Q: The target is a DUF2969 domain-containing protein from Ligilactobacillus: MTNVLKINDGEKLRIDFEQNLAFLISANGKDELGEVNEIDNGLFEYLDYNNGELVQLKAFSRGEVLSKLQKLVHKEE

The starting antibody Fv, numbered sequentially along each chain, is: VH: QVQLQQPGAEVVKPGASVRLSCKASGYSLKYSYINWVKQRPGQGLEWIGNIHLPSGDTNHNEKFKSKATLTADTSSSTAYMQLSSLTSDDSAVYYCARSTTKSRFLPYWGQGTTLTVSS VL: DVQMTQSPASLSVSVGETVTITCRASENINNELAWYQQKQGKSPQLLVYAASKLRAGVPSRFSGSGSGTQYSLKINSLQSEDFGSYYCQHYKNLPLTFGSGTKLEIK

Predicted structure:
Amino acid sequence: MTNVLKINDGEKLRIDFEQNLAFLISANGKDELGEVNEIDNGLFEYLDYNNGELVQLKAFSRGEVLSKLQKLVHKEE
Amino acid sequence: QVQLQQPGAEVVKPGASVRLSCKASGYSLKYSYINWVKQRPGQGLEWIGNIHLPSGDTNHNEKFKSKATLTADTSSSTAYMQLSSLTSDDSAVYYCARSTTKSRFLPYWGQGTTLTVSS
Amino acid sequence: DVQMTQSPASLSVSVGETVTITCRASENINNELAWYQQKQGKSPQLLVYAASKLRAGVPSRFSGSGSGTQYSLKINSLQSEDFGSYYCQHYKNLPLTFGSGTKLEIK
Repeated sequence: MTNVLKINDGEKLRIDFEQNLAFLISANGKDELGEVNEIDNGLFEYLDYNNGELVQLKAFSRGEVLSKLQKLVHKEE
Repeated sequence: QVQLQQPGAEVVKPGASVRLSCKASGYSLKYSYINWVKQRPGQGLEWIGNIHLPSGDTNHNEKFKSKATLTADTSSSTAYMQLSSLTSDDSAVYYCARSTTKSRFLPYWGQGTTLTVSS
Repeated sequence: DVQMTQSPASLSVSVGETVTITCRASENINNELAWYQQKQGKSPQLLVYAASKLRAGVPSRFSGSGSGTQYSLKINSLQSEDFGSYYCQHYKNLPLTFGSGTKLEIK
């Protein structure tokens, strides 16, 4: 069971599914990125703290949520 | 699961004060504001103000600045609103709702507390 | 303070009809406008933010549009669960202000 995904050599994405929080972990520390909430079976909502957007994530596993969020974070950086 | 918990009802006498609570669960609060919204029976919505839970920084609608005092207890993740000098005009449902630093729209609402000010 | 003028105050319509609700802001709010649905005895629920962005899980028969000072919420092919009250809200600056609401009733 994985709740951490390496983005690049210096950065990791972590989701705490108990607290519904996503973090960027780097040499500079831990930055809160947003909230991940399950709305329905297979449907998650990501609230992005940086831009205020509510993003729909269709996912059927925690690994898939993490992977889709990684693509979103990478695209915006 | 409900992310903002409010008591269902309060009954108080005119001239008294009351403190309404809103417990936020399950979050780091760094970017979170708790907003308070008033709705009189059969009426629309009025924004009272908000509070940044970690810092206790507040913003008020000028209309409510002398009526409502906003506080927070960070250790329990609970926001409070004290209403003073209650009159029948204060009888309403009071909602708490959460917003973030970057967006002041309100995606998460409590169930509301019905306040009745009765002789 | 930004004033929100919402119309109509109420509508009596049948299932399957199309409804449009409008809000006018007293100044340009740069699409910082949300729409909420409130069913009787319940808290408001966010439908639309940023004027036109539909919240996840909201049916596609709902759509928001507009810019500047003029905004609309449209409900196509109205369903029985859509009856209730609707409110717009600007969030450009403080204080946050809501429209006066639109009560949508079954004919």

A: All structures and binding changes here are computed, not measured.

Q: How does VH p.Gly26Lys + p.Tyr31His fare? In CDR-H1, Gly26 grazes target Gln19 and Asn20, and Tyr31 rests against target Tyr49.

A: Predicted binding is stronger, and this variant becomes the reference. VH Lys26 brushes target Glu18 as well, while VH His31 still meets target Tyr49. Lysine near a glutamate may help, but such small contact changes explain little.

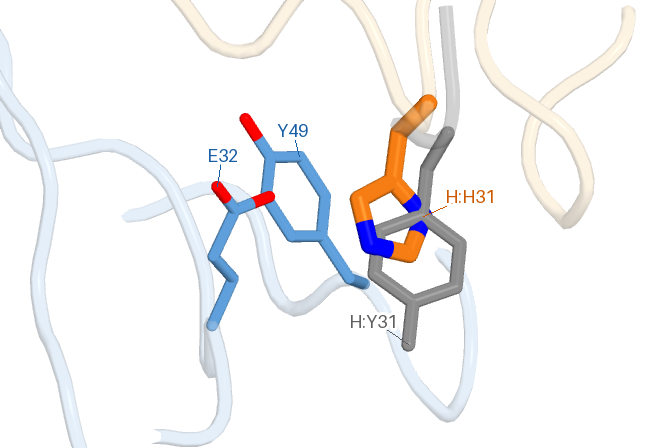
VH p.Tyr31His near target Glu32 and Tyr49, with the old side chain gray, the new one orange and target residues blue. Throughout, dashed lines are the polar contacts of just the one model drawn; the description keeps to bonds found in a majority of the models.

Q: What about VH p.Tyr27Gly + p.His31Tyr? Tyr27 lies against target Glu35, and His31 against target Tyr49.

A: The pair is predicted to be beneficial and is carried forward. VH Gly27 forms a backbone-to-backbone hydrogen bond with target Gln19, and VH Lys26 bonds to the backbone of target Glu18. The restored VH Tyr31 meets target Tyr49, which VH Lys102 leaves. Small, flexible glycine plausibly lets CDR-H1 settle against this target loop.

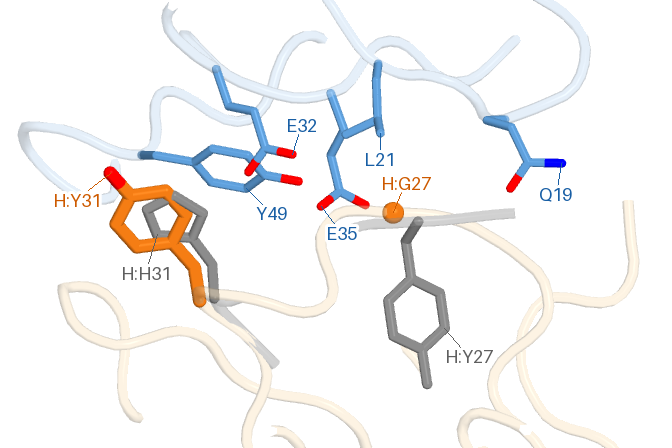
VH p.Tyr27Gly + p.His31Tyr with target Gln19, Glu35 and Tyr49.

Q: And VH p.Tyr31His + p.Phe105Tyr? Tyr31 touches target Tyr49, while Phe105 in CDR-H3 sits on target Leu54.

A: This is favored by the calculation and becomes the reference. VH His31 touches target Glu32 and Tyr49. VH Tyr105 keeps target Leu54 and also lies against Gly52, hydrogen bonding to its backbone. The added hydroxyl probably supplies a polar anchor without sacrificing hydrophobic contact, though the credit cannot be divided between the edits.

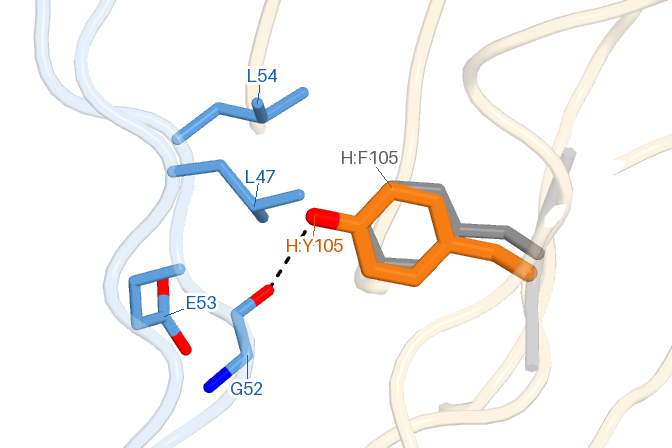
VH p.Phe105Tyr beside target Gly52 and Leu54.

Q: In CDR-H3, Arg98 forms a salt bridge with target Glu35, and Ser103 skims target Gly52. What does VH p.Arg98Lys + p.Ser103Thr do?

A: It is predicted to be neutral, so the reference stays. VH Lys98 keeps the salt bridge, and VH Thr103 only brushes target Asn51 and Gly52. VH Tyr108 trades target Glu35 and Leu47 for Glu45, while VH Gln3 bonds to Glu35. Either positive side chain seems to serve at VH 98.

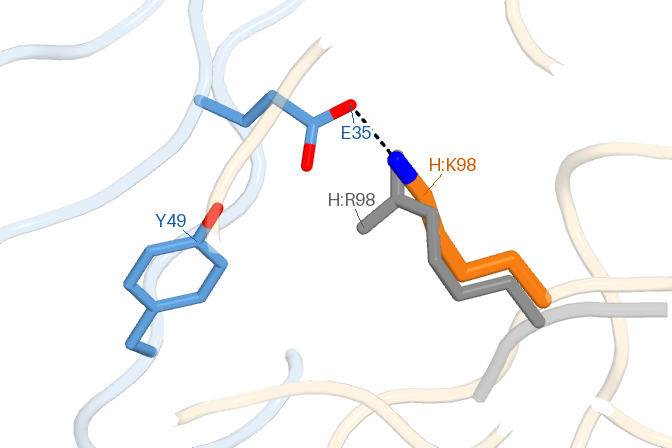
VH p.Arg98Lys with target Glu35 and Tyr49.

Q: Consider VL p.Tyr49Lys + p.Lys53Arg. Framework Tyr49 lies against target Glu53 and Leu54, hydrogen bonding to the former and to the latter's backbone. Lys53 in CDR-L2 pairs with that same glutamate.

A: Predicted binding is much weaker. Both new residues form salt bridges with target Glu53, and VL Lys49 still touches target Leu54, but the backbone bond is gone. Extra charge apparently cannot replace the tyrosine's fit against this strand.

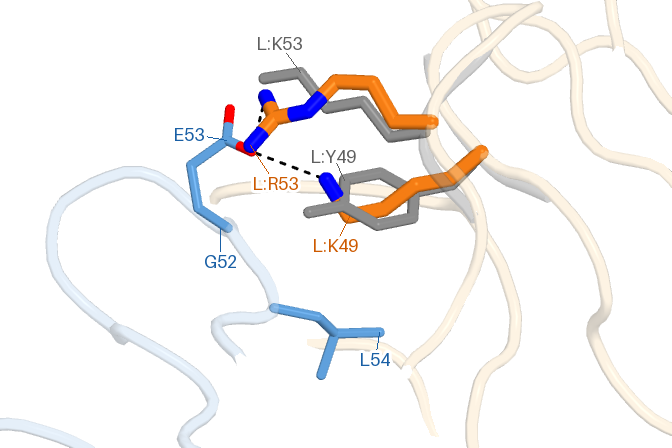
VL p.Tyr49Lys + p.Lys53Arg beside target Glu53 and Leu54.

Q: What follows from VH p.Gly27Tyr + p.His31Phe? Gly27 bonds to the backbone of target Gln19, and His31 contacts target Glu32 and Tyr49.

A: The calculation strongly disfavors it. VH Tyr27 merely grazes target Gln19 and Leu21, and VH Phe31 keeps only target Tyr49. CDR-H1 loses its bonds to the target's Glu18 and Gln19 backbone, suggesting that the bulky tyrosine displaces the loop.

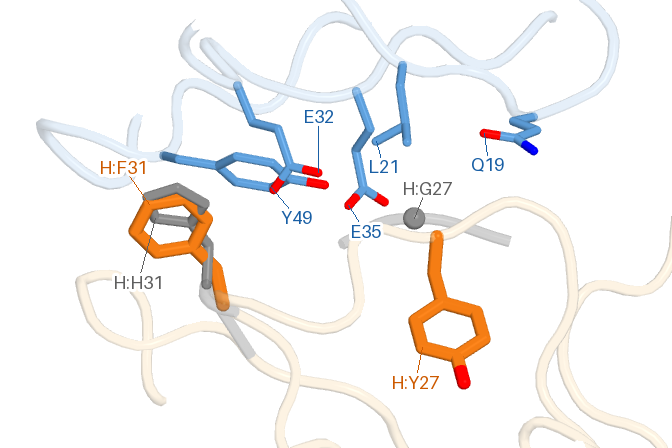
VH p.Gly27Tyr + p.His31Phe with target Gln19, Glu32 and Tyr49.

Q: How about VH p.His31Arg + p.Tyr108Thr? His31 touches target Glu32 and Tyr49. Tyr108 in CDR-H3 hydrogen bonds to target Glu35 and Asn37 and rests on Glu35 and Leu47.

A: This is predicted to diminish binding sharply. VH Arg31 gains a salt bridge with target Glu32 and retains Tyr49, but VH Thr108 makes no lasting contact. Threonine is probably too short to reach the strands that tyrosine spans.

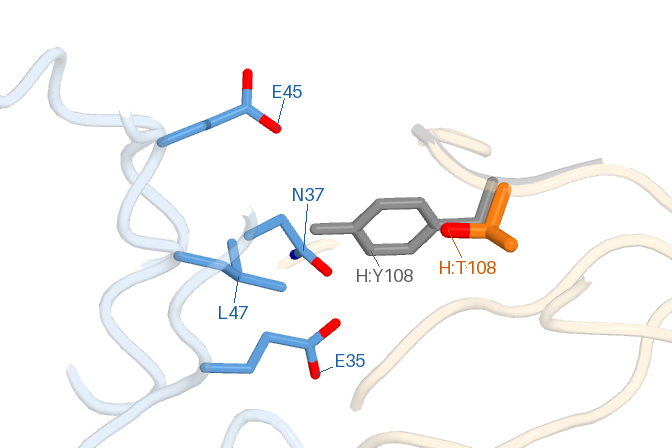
VH p.Tyr108Thr near target Glu35, Asn37 and Leu47.

Q: Take VH p.Ser28Arg + p.Pro107Val. Ser28 in CDR-H1 hydrogen bonds to target Glu32 and touches target Tyr49, bonding to it through its own backbone. Pro107 in CDR-H3 grazes target Leu54.

A: The pair is computed to be unfavorable. VH Arg28 keeps target Tyr49, adds Leu21 and forms a salt bridge with Glu32, while VH Val107 sits more firmly on target Leu54. However, VH Tyr108 loses target Glu35. Removing the rigid proline may unsettle its neighbor, but the contacts leave the cause unclear.

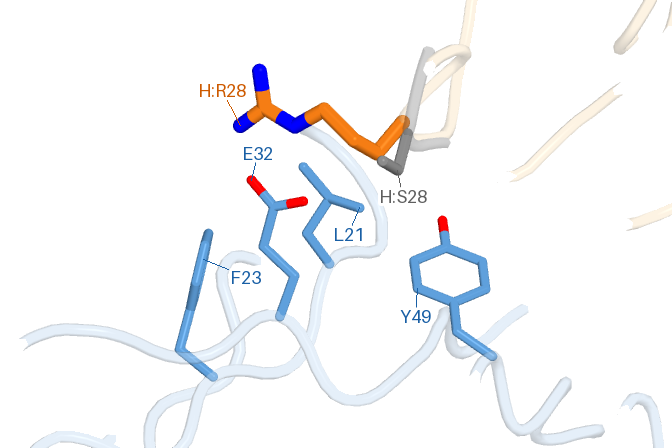
VH p.Ser28Arg among target Leu21, Glu32 and Tyr49.

Q: What of VH p.Lys26Gly + p.Gly27Tyr? These positions bond to the backbone of target Glu18 and Gln19, respectively.

A: Restoring both starting residues is predicted to be highly deleterious. VH Tyr27 returns to target Glu35 and VH Gly26 skims target Gln19 and Asn20, but the backbone bonds vanish, as does that from VH Ser28 to target Tyr49. This supports the idea that Lys26 and Gly27 together seat CDR-H1.

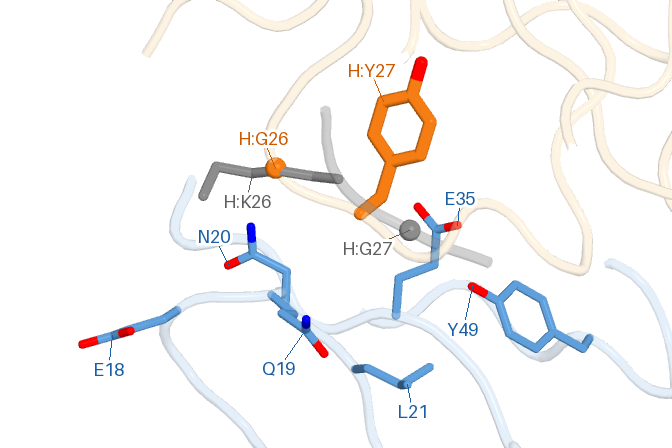
VH p.Lys26Gly + p.Gly27Tyr with target Glu18, Gln19 and Glu35.

Q: And VH p.Arg98Leu + p.Lys102His? Arg98 pairs with target Glu35, and Lys102 in CDR-H3 lies along target Asn50 and Asn51.

A: Predicted binding is far weaker. VH His102 keeps the asparagine contacts, but VH Leu98 only brushes target Leu47, and VH Tyr108 lets go of target Glu35. The lost salt bridge is the likelier cause, since leucine offers a carboxylate no partner.

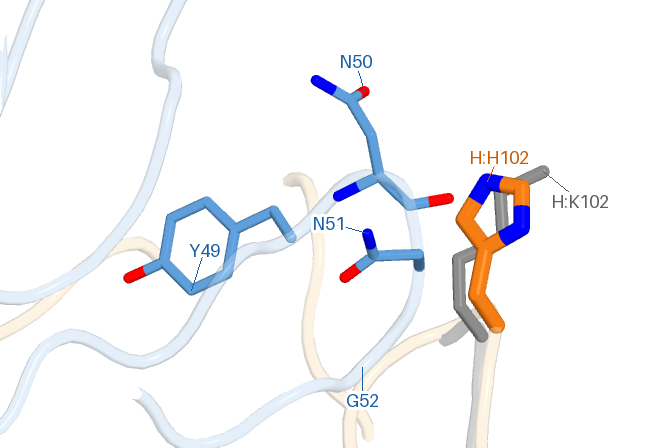
VH p.Lys102His beside target Asn50 and Asn51.

Q: How does VH p.Tyr108Gln + VL p.Ala56Arg compare? VH Tyr108 engages target Glu35, Asn37 and Leu47, and VL Ala56 in CDR-L2 touches target Gln56.

A: It is heavily disfavored by the calculation. No reliable binding arrangement emerges, so new contacts cannot be described. Losing the ring or crowding the alanine's site could be responsible.

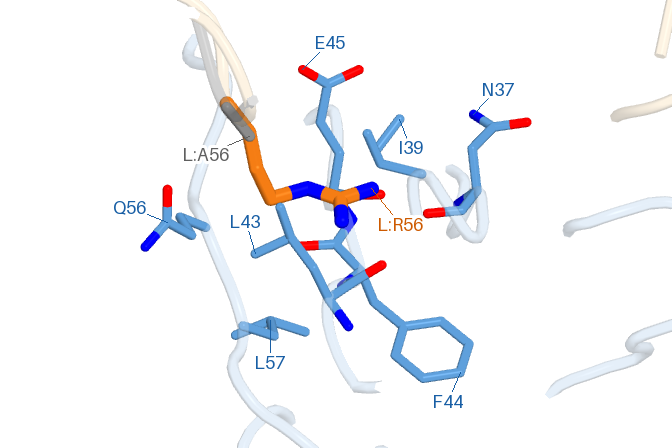
VL p.Ala56Arg, laid onto the reference's pose, near target Glu45 and Gln56.

Q: What happens with VH p.His31Gln + VL p.Tyr49Gln? VH His31 meets target Glu32 and Tyr49, while VL Tyr49 holds target Glu53 and Leu54.

A: The variant is computed to be very unfavorable. VH Gln31 retains only target Tyr49, and VL Gln49 scarcely reaches target Glu53 and Leu54, with no hydrogen bonds. Flexible amides seem poor substitutes for these rings, though either edit could dominate.

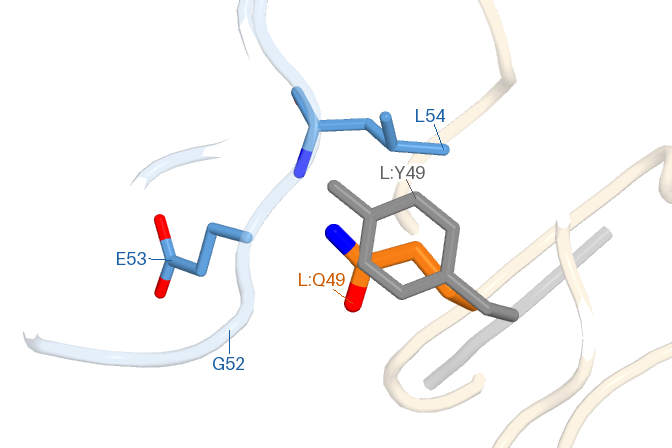
VL p.Tyr49Gln beside target Glu53 and Leu54.

Q: Both VH Arg98 and VH Tyr108 engage target Glu35, the tyrosine also reaching Asn37 and Leu47. What does VH p.Arg98Leu + p.Tyr108Leu give?

A: It is predicted to diminish binding greatly, and the modelled complex is too uncertain to read contacts from. Leucines supply neither charge nor hydrogen bonding side chains, which presumably leaves target Glu35 poorly matched.

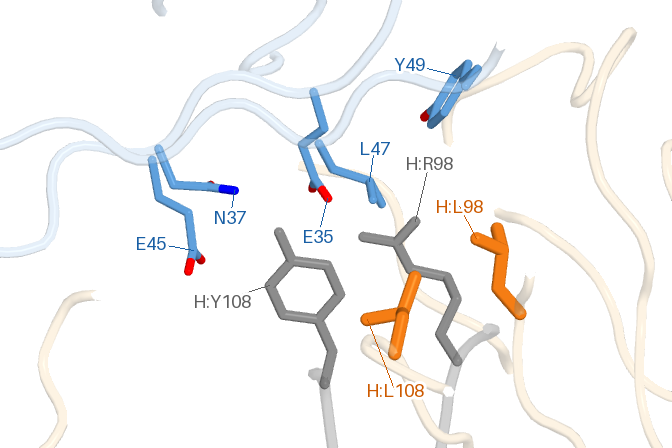
VH p.Arg98Leu + p.Tyr108Leu with target Glu35, Asn37 and Leu47.

Q: And VH p.Ser28Thr + VL p.Tyr49Leu? VH Ser28 bonds to target Glu32 and Tyr49, and VL Tyr49 to target Glu53 and Leu54.

A: Predicted binding is weaker. VH Thr28 preserves serine's bonds and adds contact with target Leu21, whereas VL Leu49 just grazes target Leu54. VL Lys53 picks up a bond to that leucine's backbone, but apparently does not make up for the missing tyrosine.

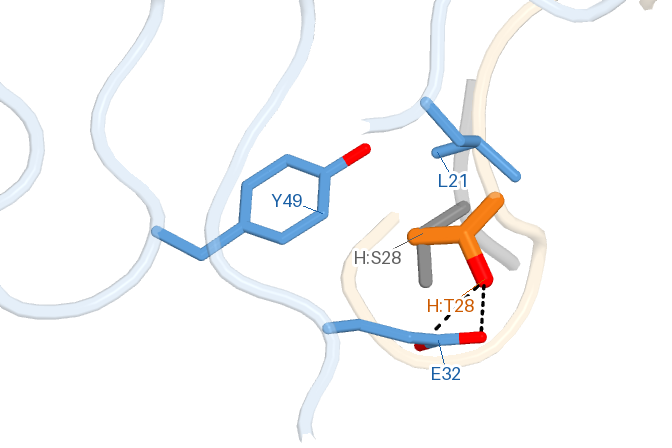
VH p.Ser28Thr among target Leu21, Glu32 and Tyr49.

Q: How does VH p.Gly27Tyr + VL p.Lys53Glu turn out? VH Gly27 bonds to the backbone of target Gln19, and VL Lys53 forms a salt bridge with target Glu53.

A: The calculation disfavors it. VH Tyr27 touches target Gln19, Leu21 and Glu35 only lightly, and the CDR-H1 bonds to target Glu18 and Gln19 disappear again. VL Glu53 finds no stable partner, perhaps repelled by the target's glutamate. Both edits plausibly contribute.

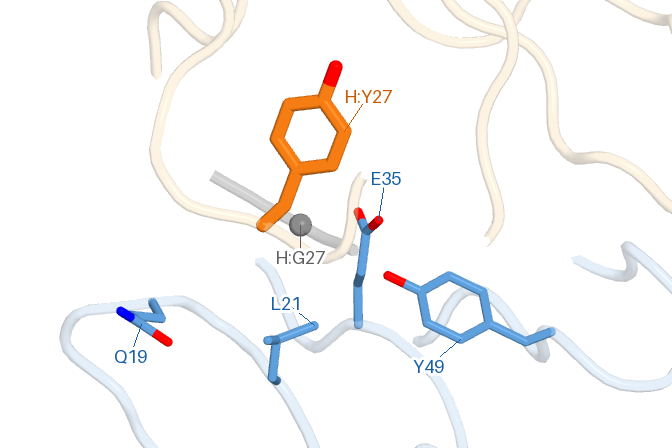
VH p.Gly27Tyr near target Gln19, Leu21 and Glu35.

Q: What about VH p.Lys102Thr + VL p.Tyr49Lys? VH Lys102 touches target Asn50 and Asn51, and VL Tyr49 grips target Glu53 and Leu54.

A: This is predicted to be deleterious. VH Thr102 keeps target Asn50 and bonds to the backbone of target Tyr49 and Gly52. VL Lys49 touches target Glu53 and Leu54, with a salt bridge but no backbone bond. The loss is milder than with the earlier VL Lys49 variant, so the threonine may compensate, although it is not tested alone.

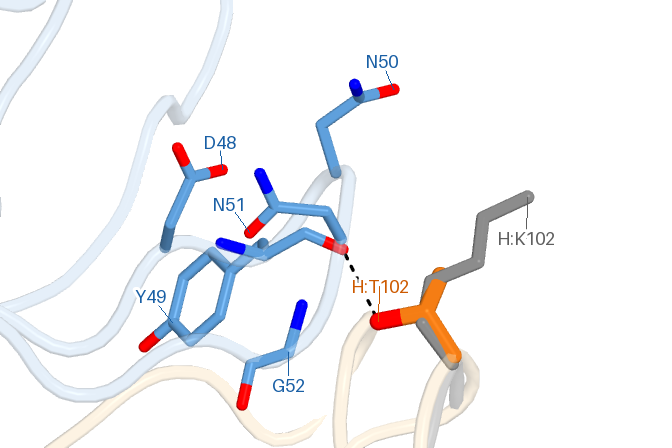
VH p.Lys102Thr with target Tyr49, Asn50 and Gly52.

Q: And VH p.Ser28Asp + p.Tyr108Thr? Ser28 bonds to target Glu32 and Tyr49, and Tyr108 engages target Glu35, Asn37 and Leu47.

A: Predicted binding is much weaker. VH Asp28 touches target Leu21, Glu32 and Tyr49, but loses the hydrogen bonds and puts negative charge beside the glutamate. VH Thr108 again has no persistent contact. Repulsion and lost reach probably add up.

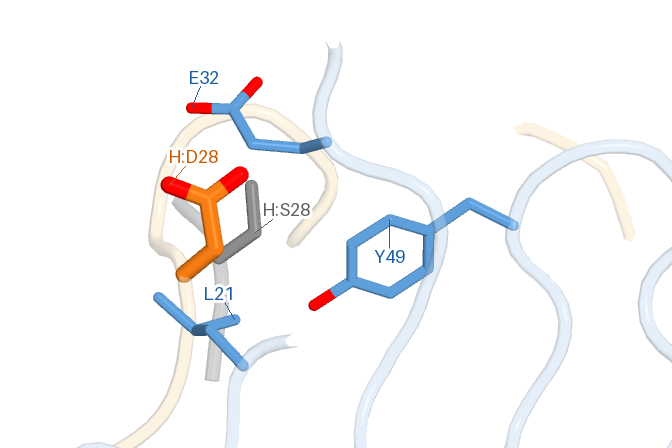
VH p.Ser28Asp among target Leu21, Glu32 and Tyr49.

Q: Which design is best overall?

A: The reference carrying VH p.Gly26Lys + p.Tyr27Gly + p.Tyr31His + p.Phe105Tyr. Its modelled interface is confident, and its predicted binding is far stronger than the start's: VH: QVQLQQPGAEVVKPGASVRLSCKASKGSLKHSYINWVKQRPGQGLEWIGNIHLPSGDTNHNEKFKSKATLTADTSSSTAYMQLSSLTSDDSAVYYCARSTTKSRYLPYWGQGTTLTVSS VL: DVQMTQSPASLSVSVGETVTITCRASENINNELAWYQQKQGKSPQLLVYAASKLRAGVPSRFSGSGSGTQYSLKINSLQSEDFGSYYCQHYKNLPLTFGSGTKLEIK

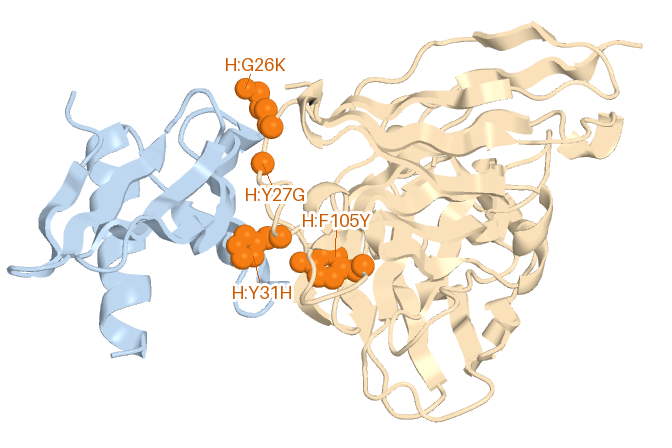
The final complex, with the target pale blue, the binder pale orange and side chains that differ from the start as orange spheres.

Q: What does this target want from a binder?

A: Edits come in pairs, so individual roles are inferred. The predictions favor VH Lys26 and Gly27 against the backbone of the target's Glu18–Gln19 loop, with a small hydroxyl side chain at VH 28 and histidine at VH 31 facing target Glu32 and Tyr49. They favor tyrosines, which combine a ring with a hydrogen bonding tip, at VH 105 by target Gly52 and Leu54, VH 108 by target Glu35, Asn37 and Leu47, and VL 49 by target Glu53 and Leu54. Positive residues meet the target's glutamates: arginine or lysine at VH 98 for Glu35, VL Lys53 for Glu53, and the unedited VL Arg55 for Glu45.

The predictions argue against bulk at VH 27, leucine at VH 98, acidic residues at VH 28 or VL 53, and giving up the tyrosine at VH 108 or VL 49, even when the variant gains a salt bridge.